Researcher: The target is nucleoside 2-deoxyribosyltransferase, and the binder is a nanobody.

Target sequence: MKITIVGNMSFLEKFREAKEFLEKQGHKIIVPEKDPMPEPIPPSVKKKAMEKFNENLKKSDAILVMNYTKDEKENHIGANTLMEMGMAFIIQKKIFVLNPSPEFCKDELEAIEVQFLDGDLSRIK

Starting nanobody: QWQLVESGGGLVQAGGSLRLSCTASGFTKPPDFEGWYRQTAGNEREWVAFIDRGGRTEYADSVKGRFTISRDNAKNTVYLQMNSLKPEDTAVYYCAAVVIHLSQVRTYWGQGTPVTVSS

The two are predicted to dock like this:
């Protein structure tokens, strides 16, 4: 499968490790590049980045949400990542979530029927 | 590679004006956005004004109505006209060029030009 990783960029090294593992299993993995632009960013830049993400998403089979604990928020999913999950849902792409849902968005993730991996990347077929 | 060179900074009294320039070279293709960040002592950079390829502009709330961004495509130069300057506008101003490819954002920075607004 062609899979785009999404998640908090502070975990970029974990994304690269997942890319290495999954590519050995025959997948093609797109890892997001670190964004050096200080936040908050101009709204028009964010809009353009989301439009370009959608173009890439159309060419992918799935997204992989790599949700780790950050700043004492267990398995955190940020606002940008939730928006990207919604985009994947509406264009009928598979959504894998590495770790269990954070509490605040549990209903949303259940509603869009994401596939939880329970920390095990080998469950991606 | 990209080079961005700022000029036009300096010392100015409150209520005064300055015009910053940022000249770009080394482009292989035009950036999607060009603009300005600023950084005050002890704080992170904050965006100020941006212009896209179509000439659409965007301003931070703190500078709306006082600052104007423009682009001269023939000179590969972006200008920031700063009017009605306040002491709180004192900062190092950084030119920025933003390239968006697929889902990746890359930002190129100038060296920074100091602006001091005295009361």
């Amino acid at each position: 499968m062609k899979i785009t990783i999404v998640g908090n960029m502070s975990f970029l090294e974990k994304f690269r490790e997942a890319k290495e593992f999954l590519e050995k299993q025959g997948h093609k993995i797109i890892v997001p590049e670190k964004d050096p632009m200080p936040e908050p960013i101009p709204p028009s830049v964010k809009k353009k980045a989301m439009e370009k993400f959608n173009e890439n998403l159309k060419k992918s089979d799935a997204i992989l949400v790599m949700n780790y604990t950050k700043d004492e928020k267990e398995n955190h999913i940020g606002a940008n990542t939730l928006m990207e999950m919604g985009m994947a849902f509406i264009i009928q792409k598979k959504i894998f979530v590495l770790n269990p849902s954070p509490e605040f968005c549990k209903d949303e993730l259940e509603a869009i029927e994401v596939q939880f991996l329970d920390g095990d990347l080998s469950r991606i077929k | 590679q990209w080079q961005l060179v700022e000029s036009g900074g300096g010392l100015v009294q409150a209520g005064g004006s300055l015009r910053l320039s940022c000249t770009a070279s080394g482009f292989t293709k035009p950036p999607d956005f060009e603009g300005w960040y600023r950084q005050t002592a002890g704080n992170e950079r904050e965006w100020v004004a941006f212009i896209d390829r179509g000439g659409r502009t965007e301003y931070a709330d703190s500078v709306k109505g006082r600052f104007t961004i423009s682009r001269d495509n023939a000179k590969n130069t972006v200008y920031l006209q700063m009017n009605s300057l306040k002491p709180e506008d004192t900062a190092v101003y950084y030119c920025a060029a933003v390239v968006i490819h697929l889902s990746q954002v890359r930002t190129y920075w100038g060296q920074g030009t100091p602006v001091t607004v005295s009361s």

Where does the nanobody sit?

Modeller: On a proline-rich target loop, Val31 to Pro42, and the helical stretch that follows, out to Asn56. Numbering runs sequentially along each chain, without an antibody scheme. Every structure and binding effect we discuss is a computed prediction, not a measurement.

Researcher: What does F50K, in CDR2, do?

Modeller: It ranks far lower than the start, which remains the working design. The binder's Phe50 rests against target Met37 and Pro42, whereas the variant cannot be placed reliably. A charged side chain probably suits this nonpolar patch poorly.

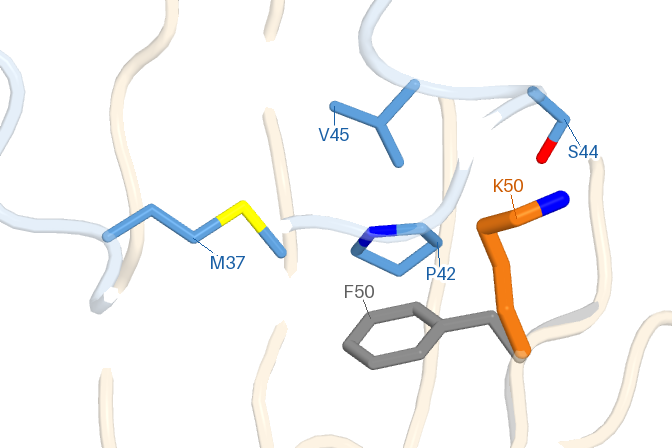
F50K laid onto the earlier pose, with the old side chain gray, the new one orange, and target Met37, Pro42, Ser44 and Val45 blue. Here and below, any dashes link polar atoms that lie close in one sampled model; the discussion ignores those that don't recur across predictions.

Researcher: And I100Q, in CDR3?

Modeller: That is predicted to be deleterious. The binder's Ile100 lies against Lys48, Ala49 and Lys52 of the target helix. Glutamine keeps only the lysines, and binder Arg106 loses its salt bridge to target Glu33. A flexible amide may fit here less well than a compact, branched side chain.

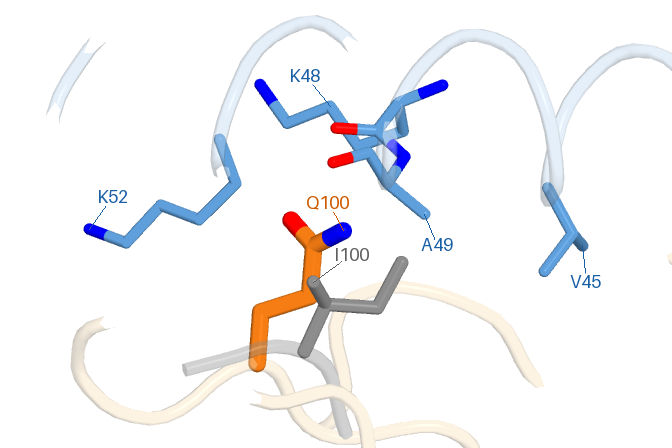
I100Q beside target Lys48, Ala49 and Lys52.

Researcher: What about I100T?

Modeller: It is predicted to be neutral, so isoleucine stays. Threonine retains only target Lys52, but binder Val105 picks up target Ala49. Threonine branches at the beta carbon as isoleucine does, which may help it get by with less contact.

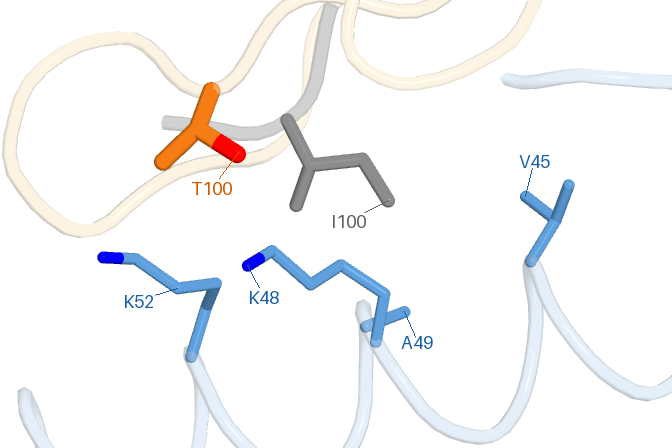
I100T with target Lys48, Ala49 and Lys52.

Researcher: How do S103T and V105I fare together in CDR3?

Modeller: This variant ranks higher and becomes the working design. Binder residue 103 trades target Phe53 for Ile30, Pro32 and Asn56, adding a backbone hydrogen bond to Glu33. Residue 105, previously peripheral, now meets target Lys34 and bonds backbone to backbone with Glu33 and Asp35. This main-chain pairing plausibly outweighs the loss of binder Arg106's salt bridge, though neither mutation can be credited alone.

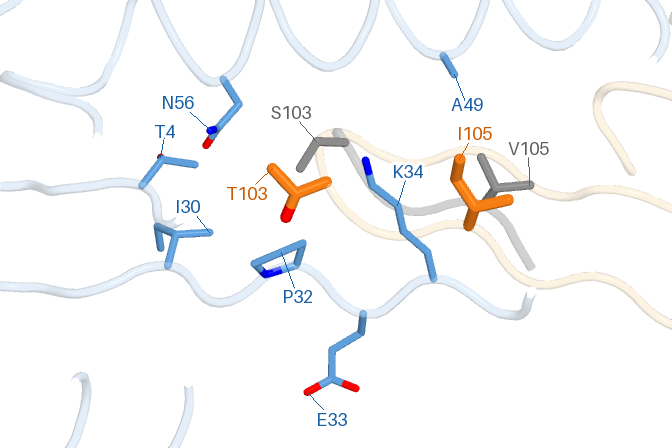
S103T and V105I among target Ile30, Pro32, Glu33, Lys34 and Asn56.

Researcher: What happens with D32W, in CDR1?

Modeller: It ranks lower. The binder's Asp32 only grazes target Lys48, while tryptophan lies against both Lys48 and Lys52. However, binder Thr103 loses target Pro32, and Ile105 loses its backbone bond to Glu33. The added bulk may come at the expense of CDR3's fit.

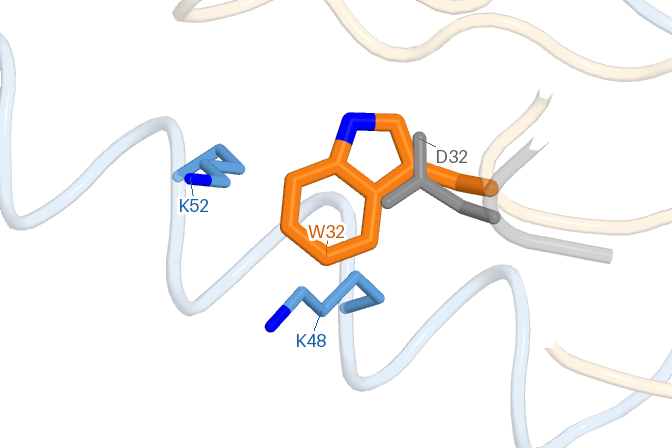
D32W next to target Lys48 and Lys52.

Researcher: And E58H, in CDR2?

Modeller: It is predicted to be strongly deleterious. The binder's Glu58 touches target Pro42 and Pro43 and hydrogen-bonds to Ser44, including its backbone. Histidine touches Ser44 without those bonds. A carboxylate suits the exposed backbone amides at the start of a helix, which probably makes glutamate hard to replace.

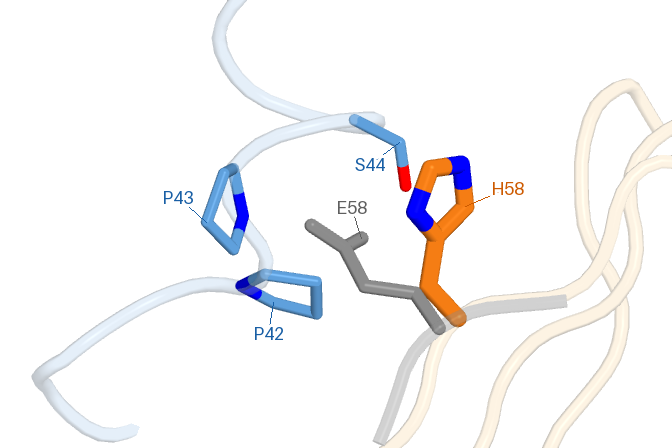
E58H near target Pro42, Pro43 and Ser44.

Researcher: What of V98L with T107K, both in CDR3?

Modeller: The pair ranks far lower. The binder's Val98 and Thr107 both contact target Met37, and the variant has no dependable modelled position. Extra bulk or charge around the methionine could be responsible, but the effects cannot be separated.

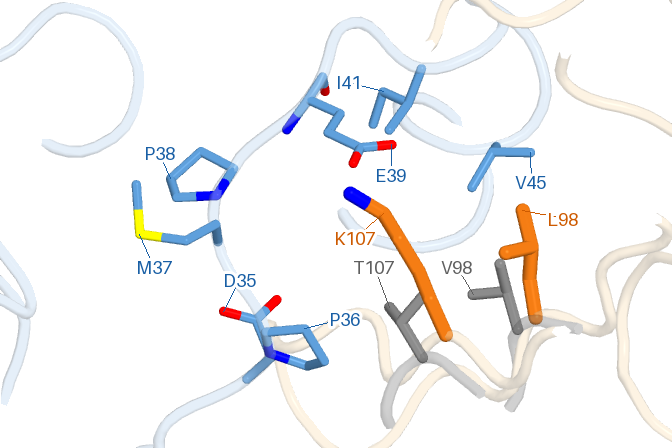
V98L and T107K with target Asp35, Pro36, Met37 and Pro38.

Researcher: How does T107D do?

Modeller: It ranks far below the working design. Aspartate still touches target Met37, but binder Thr103 loses target Asn56 and Ile105 loses its backbone bond to Glu33. A negative charge is probably unwelcome between the target's nonpolar Met37 and acidic Asp35.

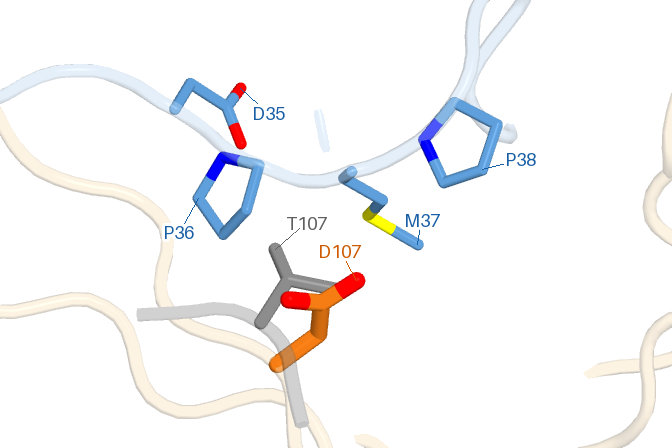
T107D beside target Asp35, Pro36, Met37 and Pro38.

Researcher: Suppose E58F in CDR2 comes with T103Y in CDR3.

Modeller: That is predicted to be strongly deleterious. Phenylalanine touches target Ser44 but cannot make glutamate's hydrogen bonds. Tyrosine reaches target Lys34 and Phe53 and hydrogen-bonds to Glu84, while giving up the backbone bond to Glu33. Either loss could matter, and the new contacts apparently do not compensate.

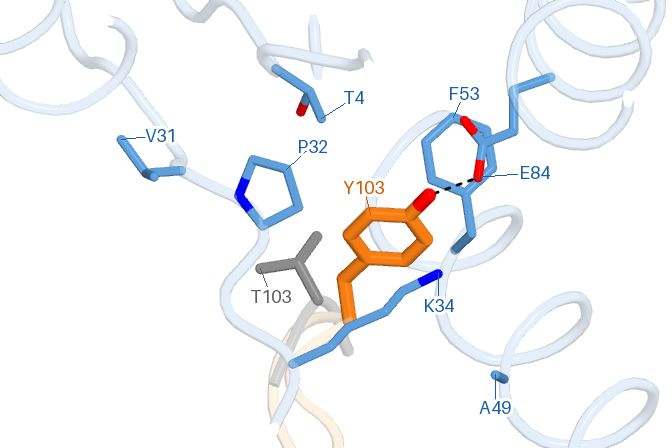
T103Y among target Pro32, Lys34, Phe53 and Glu84.

Researcher: And D32V in CDR1 with R106H in CDR3?

Modeller: This variant ranks far lower. Binder Asp32 and Arg106 only brush target Lys48 and Asp35, respectively, yet replacing them leaves no trustworthy pose. Such light contacts do not explain the drop.

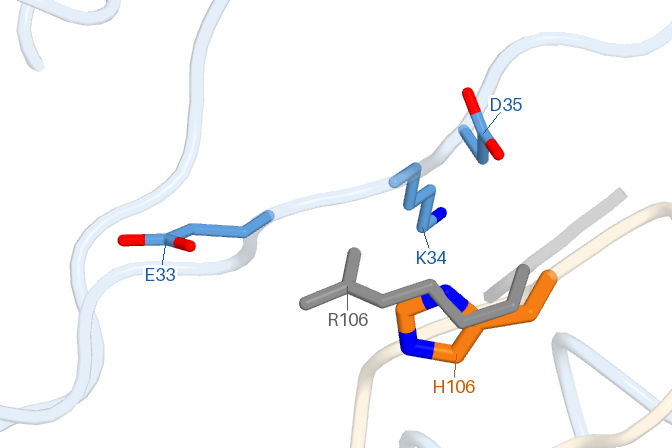
R106H with target Glu33, Lys34 and Asp35.

Researcher: What about I100V with T103R, in CDR3?

Modeller: The predicted effect is strongly deleterious. Valine preserves isoleucine's helix contacts. Arginine reaches the backbone of target Ile5, but binder residues 103 and 105 both lose their backbone bonds to Glu33. That casts suspicion on the long arginine, without isolating it.

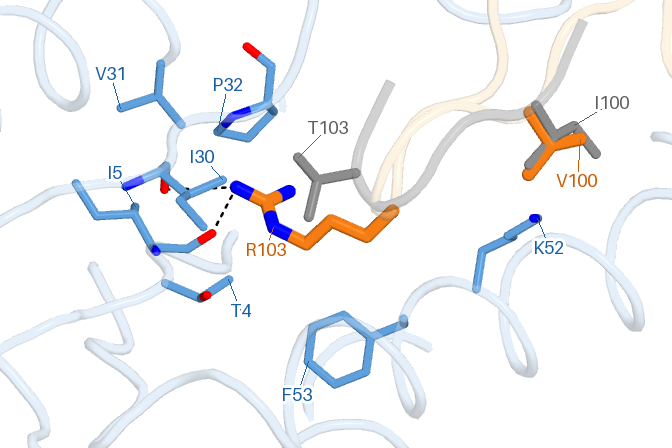
I100V and T103R near target Ile5, Pro32, Lys52 and Phe53.

Researcher: How does I100P compare?

Modeller: It ranks lower. Where isoleucine meets target Lys48, Ala49 and Lys52, proline makes no lasting contact, and binder Leu102 also loses target Asn56. Proline's ring restricts the backbone and may reshape this part of CDR3.

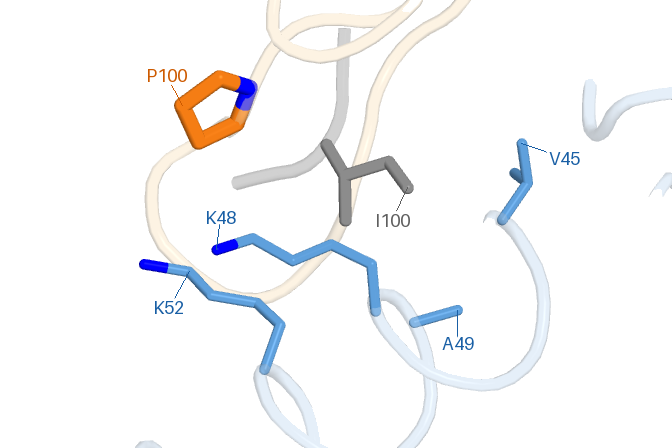
I100P alongside target Lys48, Ala49 and Lys52.

Researcher: What does F33E do in CDR1?

Modeller: It is predicted to be strongly deleterious. The binder's Phe33 covers target Ser44, Val45 and Lys48. Glutamate loses Ser44, and binder Ile105 loses its backbone pairing. New salt bridges elsewhere, to target Lys48 and Lys52, do not rescue the variant, suggesting that this helix face prefers a broad nonpolar ring.

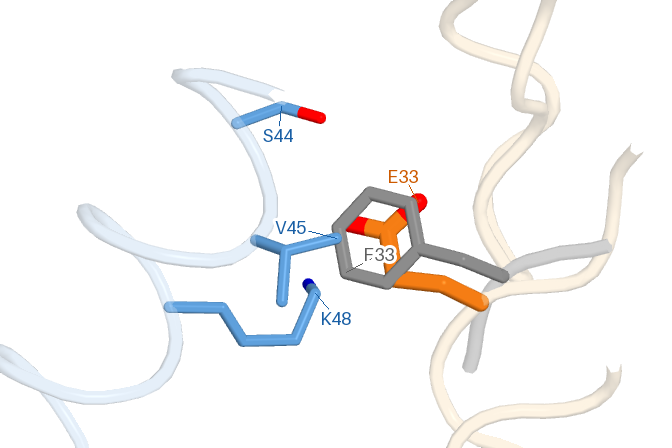
F33E with target Ser44, Val45 and Lys48.

Researcher: And I105P, in CDR3?

Modeller: That ranks lower. Isoleucine's backbone pairing with target Glu33 and Asp35 gives way to a backbone bond with Met37 and contacts with Met37 and Val45. Proline has no amide hydrogen to donate, so it probably cannot sustain the original pairing.

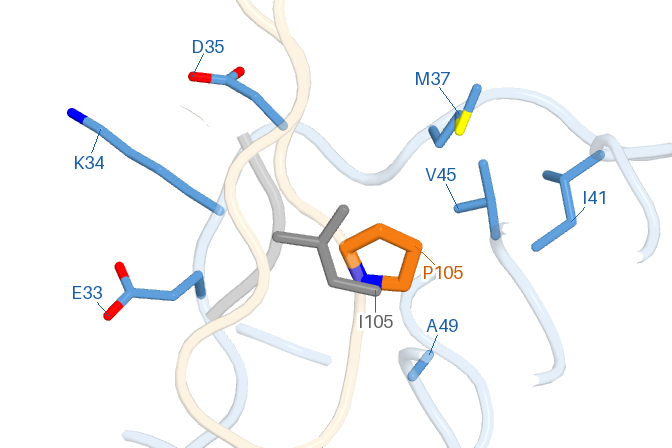
I105P among target Glu33, Asp35, Met37 and Val45.

Researcher: How about T103R with its neighbour Q104T?

Modeller: Together they rank far lower. Arginine forms a salt bridge with target Glu84, and residue 104 adds target Pro32 to its Glu33 contact. But the backbone bonds from binder residues 103 and 105 to Glu33 disappear, as in the earlier arginine variant.

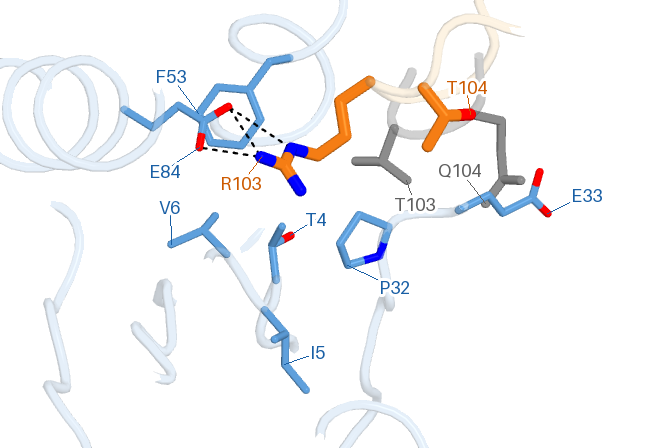
T103R and Q104T near target Pro32, Glu33, Phe53 and Glu84.

Researcher: And Q104T alone?

Modeller: It is predicted to be beneficial and joins the working design. Threonine has less contact with target Glu33 than glutamine does, while binder Arg106 gains a salt bridge to target Asp35, so the benefit may be indirect. This also points to T103R as the harmful member of the previous pair.

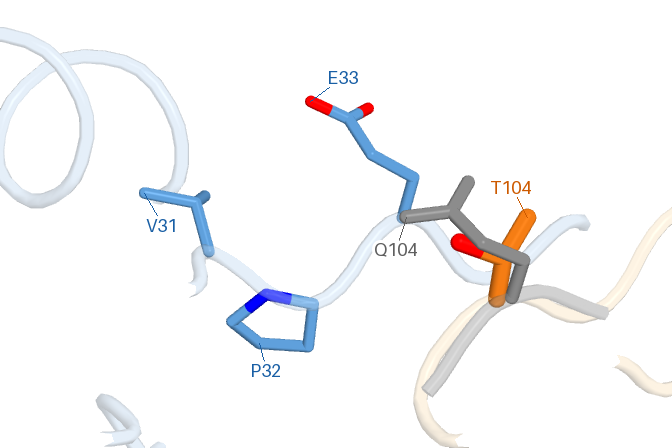
Q104T beside target Val31, Pro32 and Glu33.

Researcher: What happens with L102V, in CDR3?

Modeller: The variant ranks far lower. The binder's Leu102 spans target Glu55 and Asn56, whereas valine reaches only Asn56. Binder Thr103 also loses Asn56 and its backbone bond to Glu33. Leucine's length may help seat this stretch of CDR3.

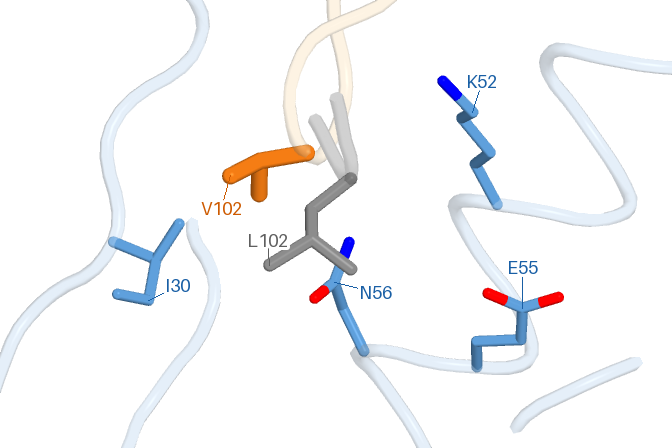
L102V with target Lys52, Glu55 and Asn56.

Researcher: And T107I, also in CDR3?

Modeller: It ranks higher and is carried forward. Isoleucine keeps threonine's backbone hydrogen bond to target Asp35 and its Met37 contact, and now also rests against Asp35. A larger nonpolar side chain plausibly suits the methionine. The gain comes even though binder Tyr37 loses target Met37 and its hydrogen bond to Pro38, and binder Trp47 loses Ile41.

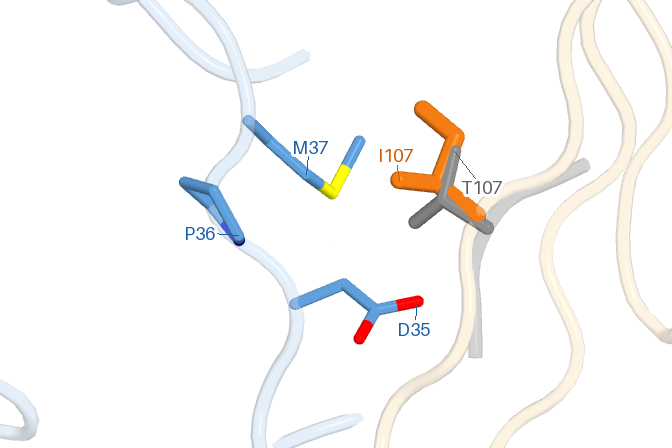
T107I next to target Asp35, Pro36 and Met37.

Researcher: Which design is best overall?

Modeller: The one carrying S103T, Q104T, V105I and T107I. It ranks far higher than the start, and its interface is predicted with confidence.

Final nanobody: QWQLVESGGGLVQAGGSLRLSCTASGFTKPPDFEGWYRQTAGNEREWVAFIDRGGRTEYADSVKGRFTISRDNAKNTVYLQMNSLKPEDTAVYYCAAVVIHLTTIRIYWGQGTPVTVSS

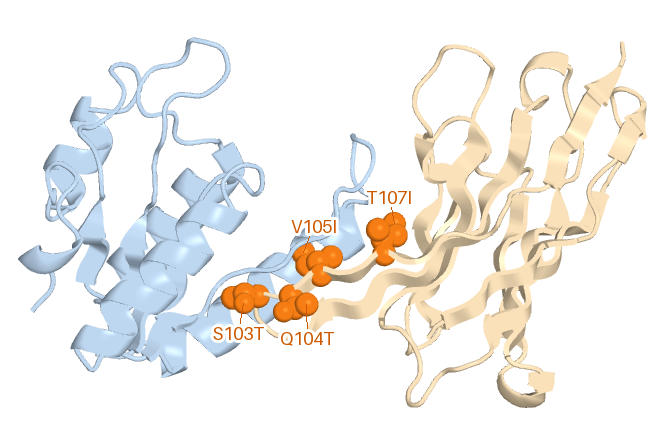
The whole final complex, with the target pale blue, the binder pale orange and side chains that differ from the start as orange spheres.

Researcher: So what does this target want from a binder?

Modeller: The predictions favor a CDR3 whose backbone pairs with target Glu33 and Asp35. That goes with beta-branched binder residues, threonine at 103 and 104 and isoleucine at 105 and 107, while Arg106 forms salt bridges to the same acidic residues.

Along the target helix, they favor an aromatic ring at binder position 33, isoleucine or threonine at 100, leucine's reach at 102, and glutamate at 58 to hydrogen-bond with target Ser44. The target's prolines are covered by the binder's Phe50 and by framework Tyr37, Arg45, Trp47 and Trp109, although no variant tests those framework positions.

They disfavor charge in place of binder Phe33 or Phe50, aspartate at 107, proline at 100 or 105, glutamine at 100, tryptophan at 32 and arginine at 103. Extra contacts or salt bridges appear to be a poor trade when they disturb CDR3's backbone pairing.